# Design review: an antibody Fv against ribonuclease P protein

The target was the ribonuclease P protein component from a Bacteroidales bacterium.

Target sequence: MDFGFPKHEKVCFKKDIDALLESGDVVFRYPLRVLYRNNTGSECHRALFTVPKKSFKRAVVRNLLKRRMREAYRHLKHLLGGEPFCDLMFIYVAKEIKDYGSIFSKMGEILVKIAGSGTKGNDLPAADAAEVL

Starting Fv, numbered sequentially along each chain: VH: EVQLQESGPSLVKPSQTLSLTCSVTGDSVASDDWSWIRKFPGNKLEYMGYILSSGSTNYHPSLKSRISITRDTSKNQYYLQLNSVTTEDTATYYCARDSGDYWGQGTSVTVSS VL: DIVLTQSPATLSVTPGDSVSLSCRASQSVRKALHWYQQKSHESPRLLIKYADVRSSGIPSRFSGSGSGTDFTLSINSVETEDFGMYFCQQSLQSPRTFGGGTKLEIK

Predicted starting complex, target first:
């Protein structure tokens, strides 16, 4: 079954992850912080989803939250449009488990902001996002 | 269950400041985004602005010189202040969670001499 | 500002009819278009978010479609509790804007 988030839409190379952490622009809508940057070598938007171990000790909880973020992204990624294509890192920063509806709505607002910004100013610096990881 | 309730004056004189309070239960004002919307006579809705969990605000450009949205997270409330009101500010004012899923019941405000 | 134009201004229908309400944007809002219902003396109620996703608890007779500039709210087999005002709202561009509304009334 195709989940609508295939492997070529995932950020999987360390150098691309490092680039996001070092120089990514930031959009923040609690409980989500998102780092993003243009990915000049790709034909699509690419994403990865993280939940810090220090916030949630149990892997089953972290996997639940990652699945909620991925499902919301899968339904909303069309808001990003076409070019320029981006790499995006989604970071769950809350200490409580938010329901799918909340995550979905904040994902929508984040993607709208990214799509309309043209890389304008950030809500929070990228260094703060790396510290959460 | 999230609940929002507006409170404030129902009558304000022109040139005065309109101040409204939204009291929130069932959710944390500090951990979500909150908006103010108004409905004019004739069923026209206007999105006035919002305050993010970070404390950052966004305002309708036509209101930017005279609107302020603030919060007191210890009281779990957020506020609307609209300066220098005119009769054109007569409306029903709603507070809402910014995702649009929970609204207050609305408060009618008349600006009149 | 993005202007949202709703048509018709009024729809008079018999319960059981199926109807479509139109919202046209002055420029593309992609799928950042939402639908609200407001009955007399009530607050707005979110029906559809992001053009085609039903909000929690919304009956399946409500559906949304469209992208870009042209959007439709469809109500399959209108029920008596469905009459009232319907508004579209875009969230792609600041300021967020509402349409002028469509009144759905029982014939």
């Amino acid at each position: 079954m195709d989940f609508g988030f295939p492997k070529h839409e995932k950020v999987c190379f360390k150098k691309d992850i490092d680039a996001l952490l070092e120089s990514g622009d930031v959009v923040f809508r609690y409980p989500l912080r998102v780092l993003y940057r243009n990915n000049t070598g790709s034909e699509c938007h690419r994403a990865l989803f993280t939940v810090p171990k220090k916030s949630f000790k149990r892997a089953v909880v972290r996997n639940l939250l990652k699945r909620r973020m991925r499902e919301a992204y899968r339904h909303l990624k069309h808001l990003l449009g076409g070019e320029p294509f981006c790499d995006l890192m989604f970071i769950y920063v809350a200490k409580e488990i938010k329901d799918y509806g909340s995550i979905f709505s904040k994902m929508g607002e984040i993607l709208v902001k990214i799509a309309g910004s043209g890389t304008k100013g950030n809500d929070l610096p990228a260094a703060d996002a790396a510290e959460v990881l | 269950e999230v609940q929002l309730q507006e409170s404030g004056p129902s009558l304000v004189k022109p040139s005065q400041t309109l101040s409204l309070t939204c009291s929130v239960t069932g959710d944390s004002v500090a951990s979500d985004d909150w908006s103010w919307i108004r409905k004019f006579p004739g069923n026209k809705l206007e999105y006035m602005g919002y305050i993010l969990s970070s404390g950052s605000t966004n305002y309708h450009p036509s209101l930017k010189s005279r609107i302020s949205i603030t919060r007191d997270t210890s009281k779990n409330q957020y506020y609307l202040q609209l300066n220098s009101v005119t009769t054109e500010d007569t409306a029903t004012y709603y507070c809402a969670r910014d995702s649009g899923d929970y609204w207050g019941q609305g408060t009618s405000v008349t600006v009149s001499s | 500002d993005i202007v949202l134009t709703q048509s018709p201004a009024t729809l008079s229908v018999t319960p059981g009819d199926s109807v479509s309400l139109s919202c046209r944007a002055s420029q593309s809002v992609r799928k950042a278009l939402h639908w609200y219902q407001q009955k007399s003396h009530e607050s707005p109620r979110l029906l559809i978010k992001y053009a085609d996703v039903r909000s929690s608890g919304i009956p399946s007779r409500f559906s949304g479609s469209g992208s870009g500039t042209d959007f439709t709210l469809s109500i399959n087999s209108v029920e008596t509790e469905d009459f009232g005002m319907y508004f579209c709202q875009q969230s792609l561009q600041s300021p967020r804007t509402f349409g002028g509304g469509t009144k759905l009334e029982i014939k």

All complexes described here were modeled, and the binding outcomes drawn from them are predictions, not measurements.

## Heavy CDR-H1 and target K106

The first variant, heavy D33E, lengthened an aspartate that formed a salt bridge with target K106. In short, binding was predicted to be far worse. The variant could not be placed reliably on the target, so its contacts were unknown. Since glutamate kept the charge, the loss suggested that reach and geometry mattered here.

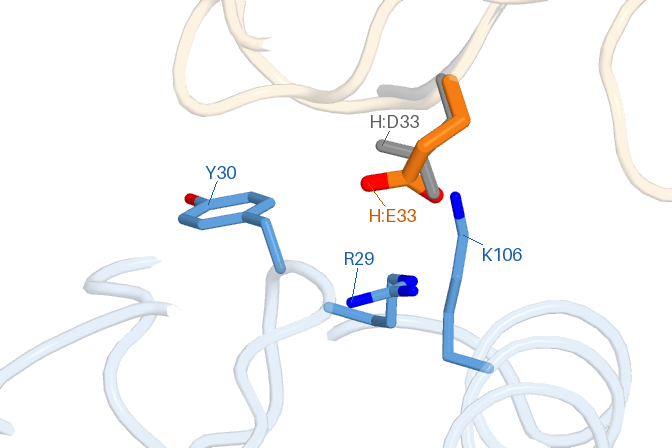
Heavy D33E, with the old side chain in gray, the new one in orange, and target R29, Y30 and K106 in blue. Throughout, dashed lines are the polar contacts of just the one model drawn; the discussion ignores those that don't recur across predictions.

Heavy D33I replaced the same partner of target K106 with a branched hydrophobic residue. What it did was sharply reduce predicted binding. No dependable pose emerged. Isoleucine cannot pair with a lysine's charge, so the missing salt bridge was a likely cause.

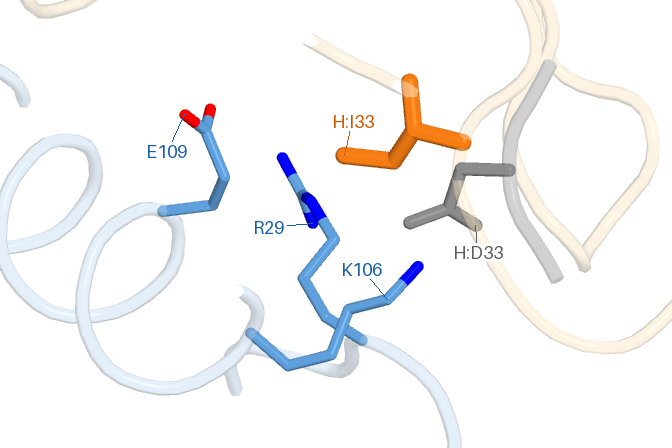
Heavy D33I beside target R29, K106 and E109.

## The loops facing the target's helices

Light Y50R changed a CDR-L2 tyrosine that rested against target L76, L79, F104 and G108 and hydrogen bonded to both the backbone and side chain of E109. The predicted change in binding was a large decrease, and the modeled arrangement was uncertain. Although arginine might have paired with target E109, its flexible, charged side chain probably made a poor substitute for a ring on this largely hydrophobic patch.

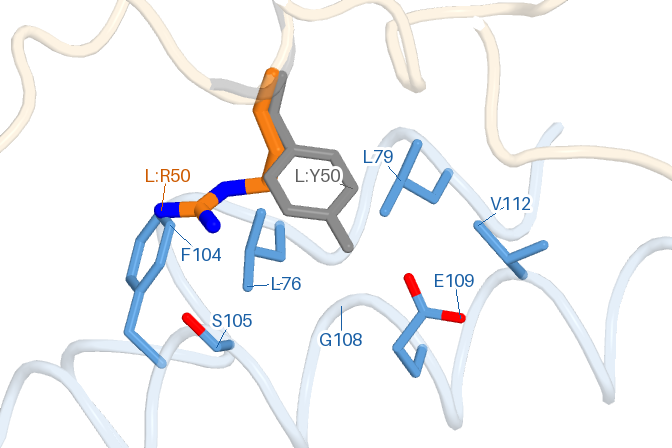
Light Y50R among target L76, L79, F104, G108 and E109.

Light L92I, in CDR-L3, altered a leucine that only grazed target V112. Binding was computed to be tighter. The isoleucine settled against V112, suggesting that branching closer to the backbone brought the same hydrophobic bulk into a better fit. This variant became the parent sequence, the base for further mutations.

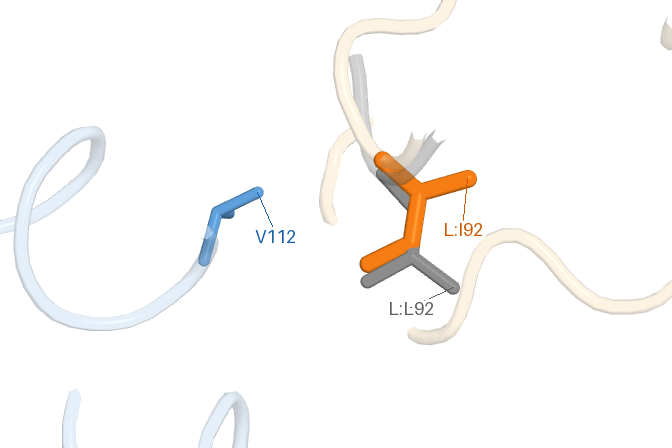
Light L92I next to target V112.

The next variant combined heavy D98Q with light D52N. Heavy D98, in CDR-H3, lay near the likewise negative target E109, while light D52, in CDR-L2, had no consistent target contact. Relative to the parent sequence, predicted affinity increased. The pose shifted: heavy Q98 brushed target E109, light N52 still lacked a steady partner, and light Y50 lost its hydrogen bond to the E109 side chain. Relief of charge repulsion was a plausible explanation, but neither mutation was tested alone. Both were carried into the parent sequence.

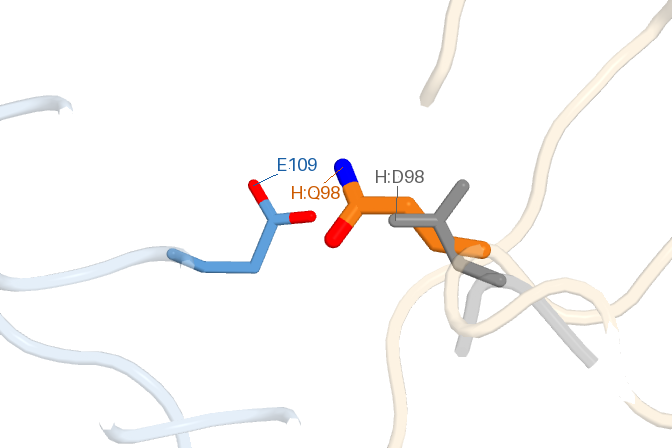
Heavy D98Q next to target E109.

## Heavy CDR-H1 and CDR-H2, with light CDR-L3

Heavy S53W/S56W enlarged two CDR-H2 serines. Heavy S53 lightly touched target F28 and Y30, and heavy S56 hydrogen bonded to the backbone of target L124. The upshot was much worse expected binding. With no trustworthy pose, the cause could only be inferred: two indole rings may have crowded the interface, and the serine's hydrogen bond was presumably forfeited.

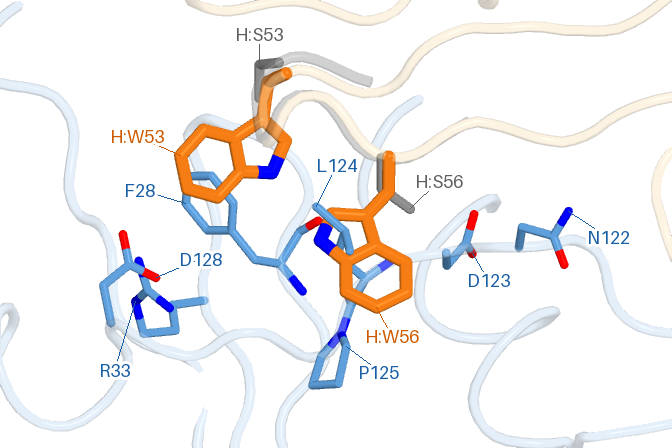
Heavy S53W/S56W with target residues including F28, R33, L124 and P125.

Heavy D32S removed the other CDR-H1 aspartate that formed a salt bridge with target K106. Its effect was to reduce predicted binding. The Fv adopted a different pose, in which heavy S32 hydrogen bonded to target K98. That neutral contact apparently did not make up for the charge pair, which may also have helped orient the Fv.

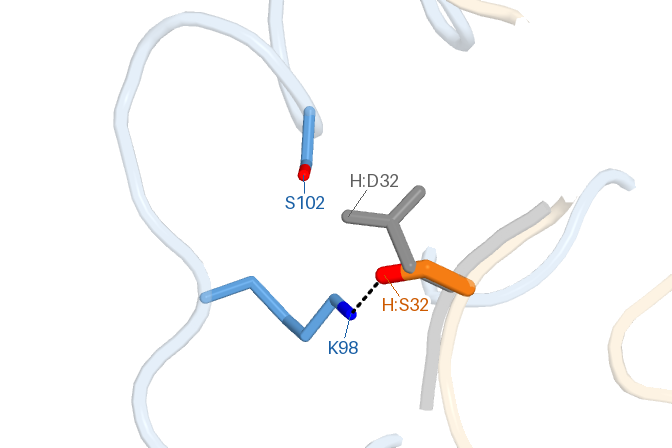
Heavy D32S with target K98 and S102.

Heavy T57N was paired with light S94N. The CDR-H2 threonine skimmed target N122 and D123, and the CDR-L3 serine made no lasting contact. The predicted change in binding was essentially none. The pose shifted, and neither asparagine engaged the target steadily, consistent with both positions being peripheral. The parent sequence was kept.

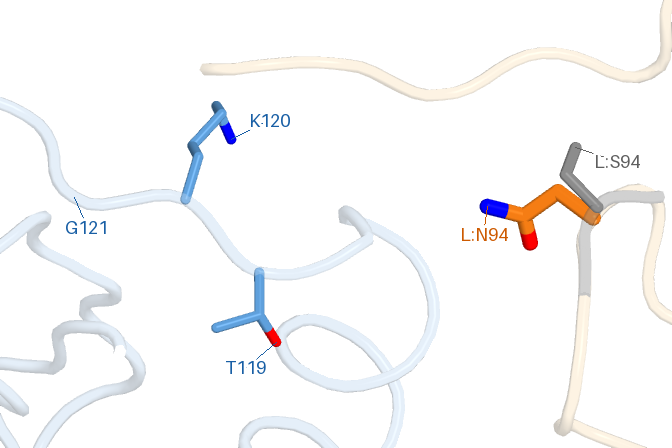
Light S94N with target T119, K120 and G121.

Heavy D33G stripped away a side chain that bridged to target K106. Computed binding was far weaker, and no convincing pose was found. Glycine may have loosened the loop as well as removing the charge. Taken with the glutamate and isoleucine results, this pointed to a need for both the charge and the short length of aspartate.

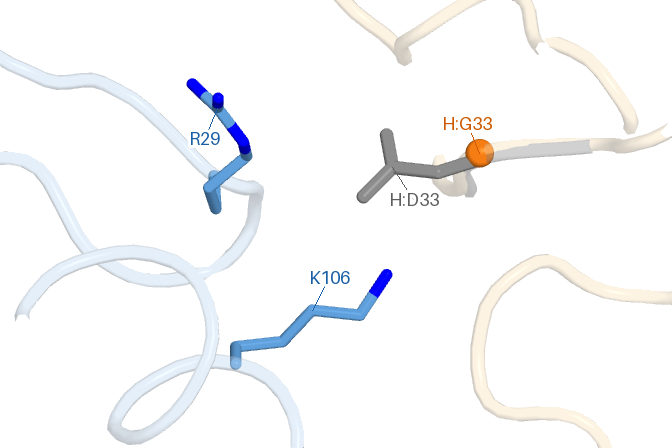
Heavy D33G beside target R29 and K106.

Heavy S56L exchanged the serine bonded to the backbone of target L124 for a larger, nonpolar residue. Modeled affinity fell steeply compared with the parent sequence. The placement of the Fv was too uncertain to read contacts from. Leucine has no hydroxyl, so the lost hydrogen bond, the added bulk or both could have been responsible.

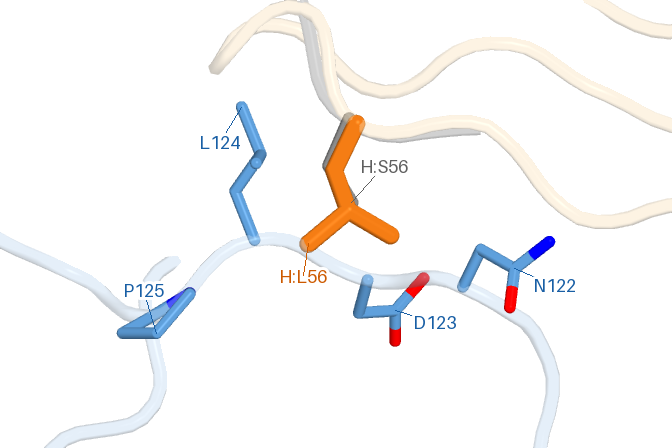
Heavy S56L alongside target N122, D123, L124 and P125.

Heavy S53F/S56R revisited the two serines, the first at the edge of target F28 and Y30 and the second bonded to the target L124 backbone. Put briefly, the prediction was worse binding. In a shifted pose, heavy F53 lay against F28 and Y30, while heavy R56 found no stable partner. The new aromatic packing seemingly failed to offset the lost bond or the displacement, though the two mutations' effects could not be separated.

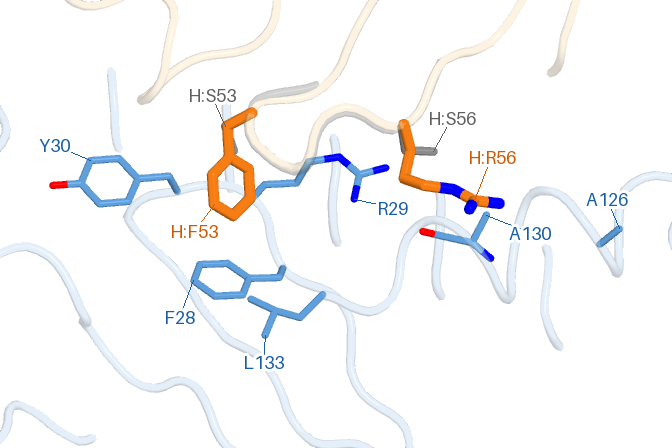
Heavy S53F/S56R with target residues including F28, R29, Y30 and A126.

Heavy S53W alone changed only the serine in glancing contact with target F28 and Y30. It lowered predicted binding. The tryptophan packed against F28 and the pose shifted, so a large ring here may have gained local contact at the expense of the overall fit. The loss was smaller than with heavy S53W/S56W, implying that S56W had added to the damage in that pair.

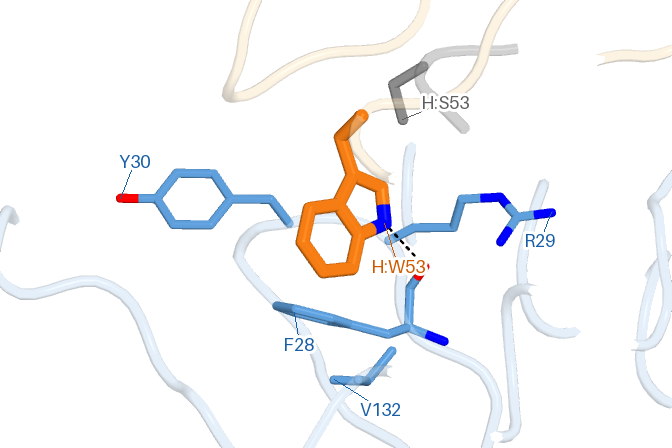
Heavy S53W with target F28, R29, Y30 and V132.

Heavy D33N and light R96K together altered two salt bridges, from heavy D33 to target K106 and from light R96, in CDR-L3, to target E109. The result was a large decrease in predicted binding, with no reliable structure to inspect. Asparagine kept aspartate's size without its charge, so the loss fitted the other results at heavy position 33. The shorter reach of lysine might also have contributed, but light R96K was never isolated.

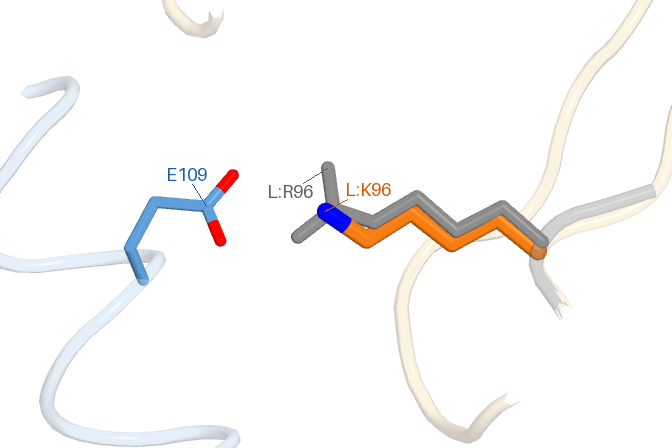
Light R96K next to target E109.

## Light CDR-L1 and target H78

Light K31G removed a CDR-L1 lysine side chain that leaned on target H78. The computed outcome was tighter binding. Glycine made only faint contact with target H78 and L79, so the contacts did not explain the gain. Less crowding or a more adaptable backbone were possibilities. The mutation was kept.

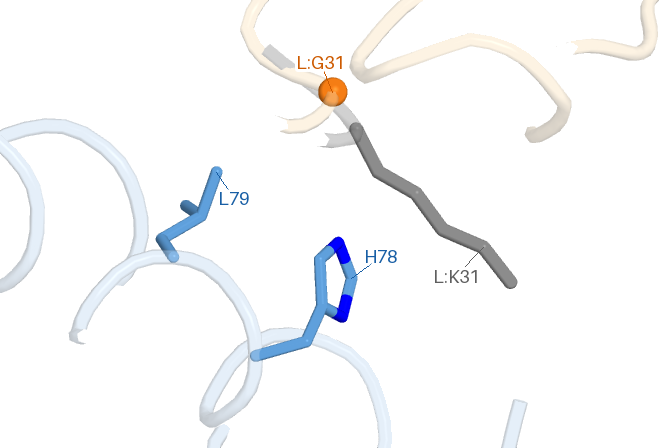
Light K31G beside target H78 and L79.

## The interface as a whole

The best design carried heavy D98Q and light K31G/D52N/L92I. It was predicted to bind far better than the starting Fv, and its interface was modeled with confidence.

Final sequence: VH: EVQLQESGPSLVKPSQTLSLTCSVTGDSVASDDWSWIRKFPGNKLEYMGYILSSGSTNYHPSLKSRISITRDTSKNQYYLQLNSVTTEDTATYYCARQSGDYWGQGTSVTVSS VL: DIVLTQSPATLSVTPGDSVSLSCRASQSVRGALHWYQQKSHESPRLLIKYANVRSSGIPSRFSGSGSGTDFTLSINSVETEDFGMYFCQQSIQSPRTFGGGTKLEIK

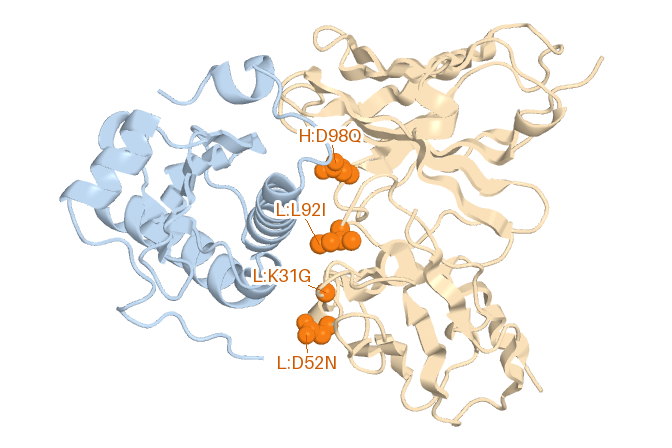
The final complex, with the target in pale blue, the binder in pale orange, and side chains that differ from the start as orange spheres.

The predictions favored a binder that combined charge pairing with hydrophobic contact along the target's helices. Target K106 was best served by aspartates at both heavy 32 and heavy 33. The patch around target L76, L79 and F104 preferred tyrosine to arginine at light 50, and target V112 preferred isoleucine to leucine at light 92. Near target E109, the favored design had arginine at light 96 and neutral glutamine at heavy 98, although the evidence for each came from paired mutations. Small residues did best elsewhere: serine at heavy 53, a hydrogen-bonding serine at heavy 56, and glycine at light 31.

Several supporting positions were never varied. Heavy S31 and L52 met target Y30 and R29, respectively. Light R30 hydrogen bonded to the backbone of target L79 and L80, light K49 and V53 contacted target F104, and light K49 also hydrogen bonded to target S105.

The predictions argued against replacing heavy D33, even with glutamate, and against removing the charge at heavy 32, trading the ring at light 50 for arginine, or adding bulk at heavy 53 or 56.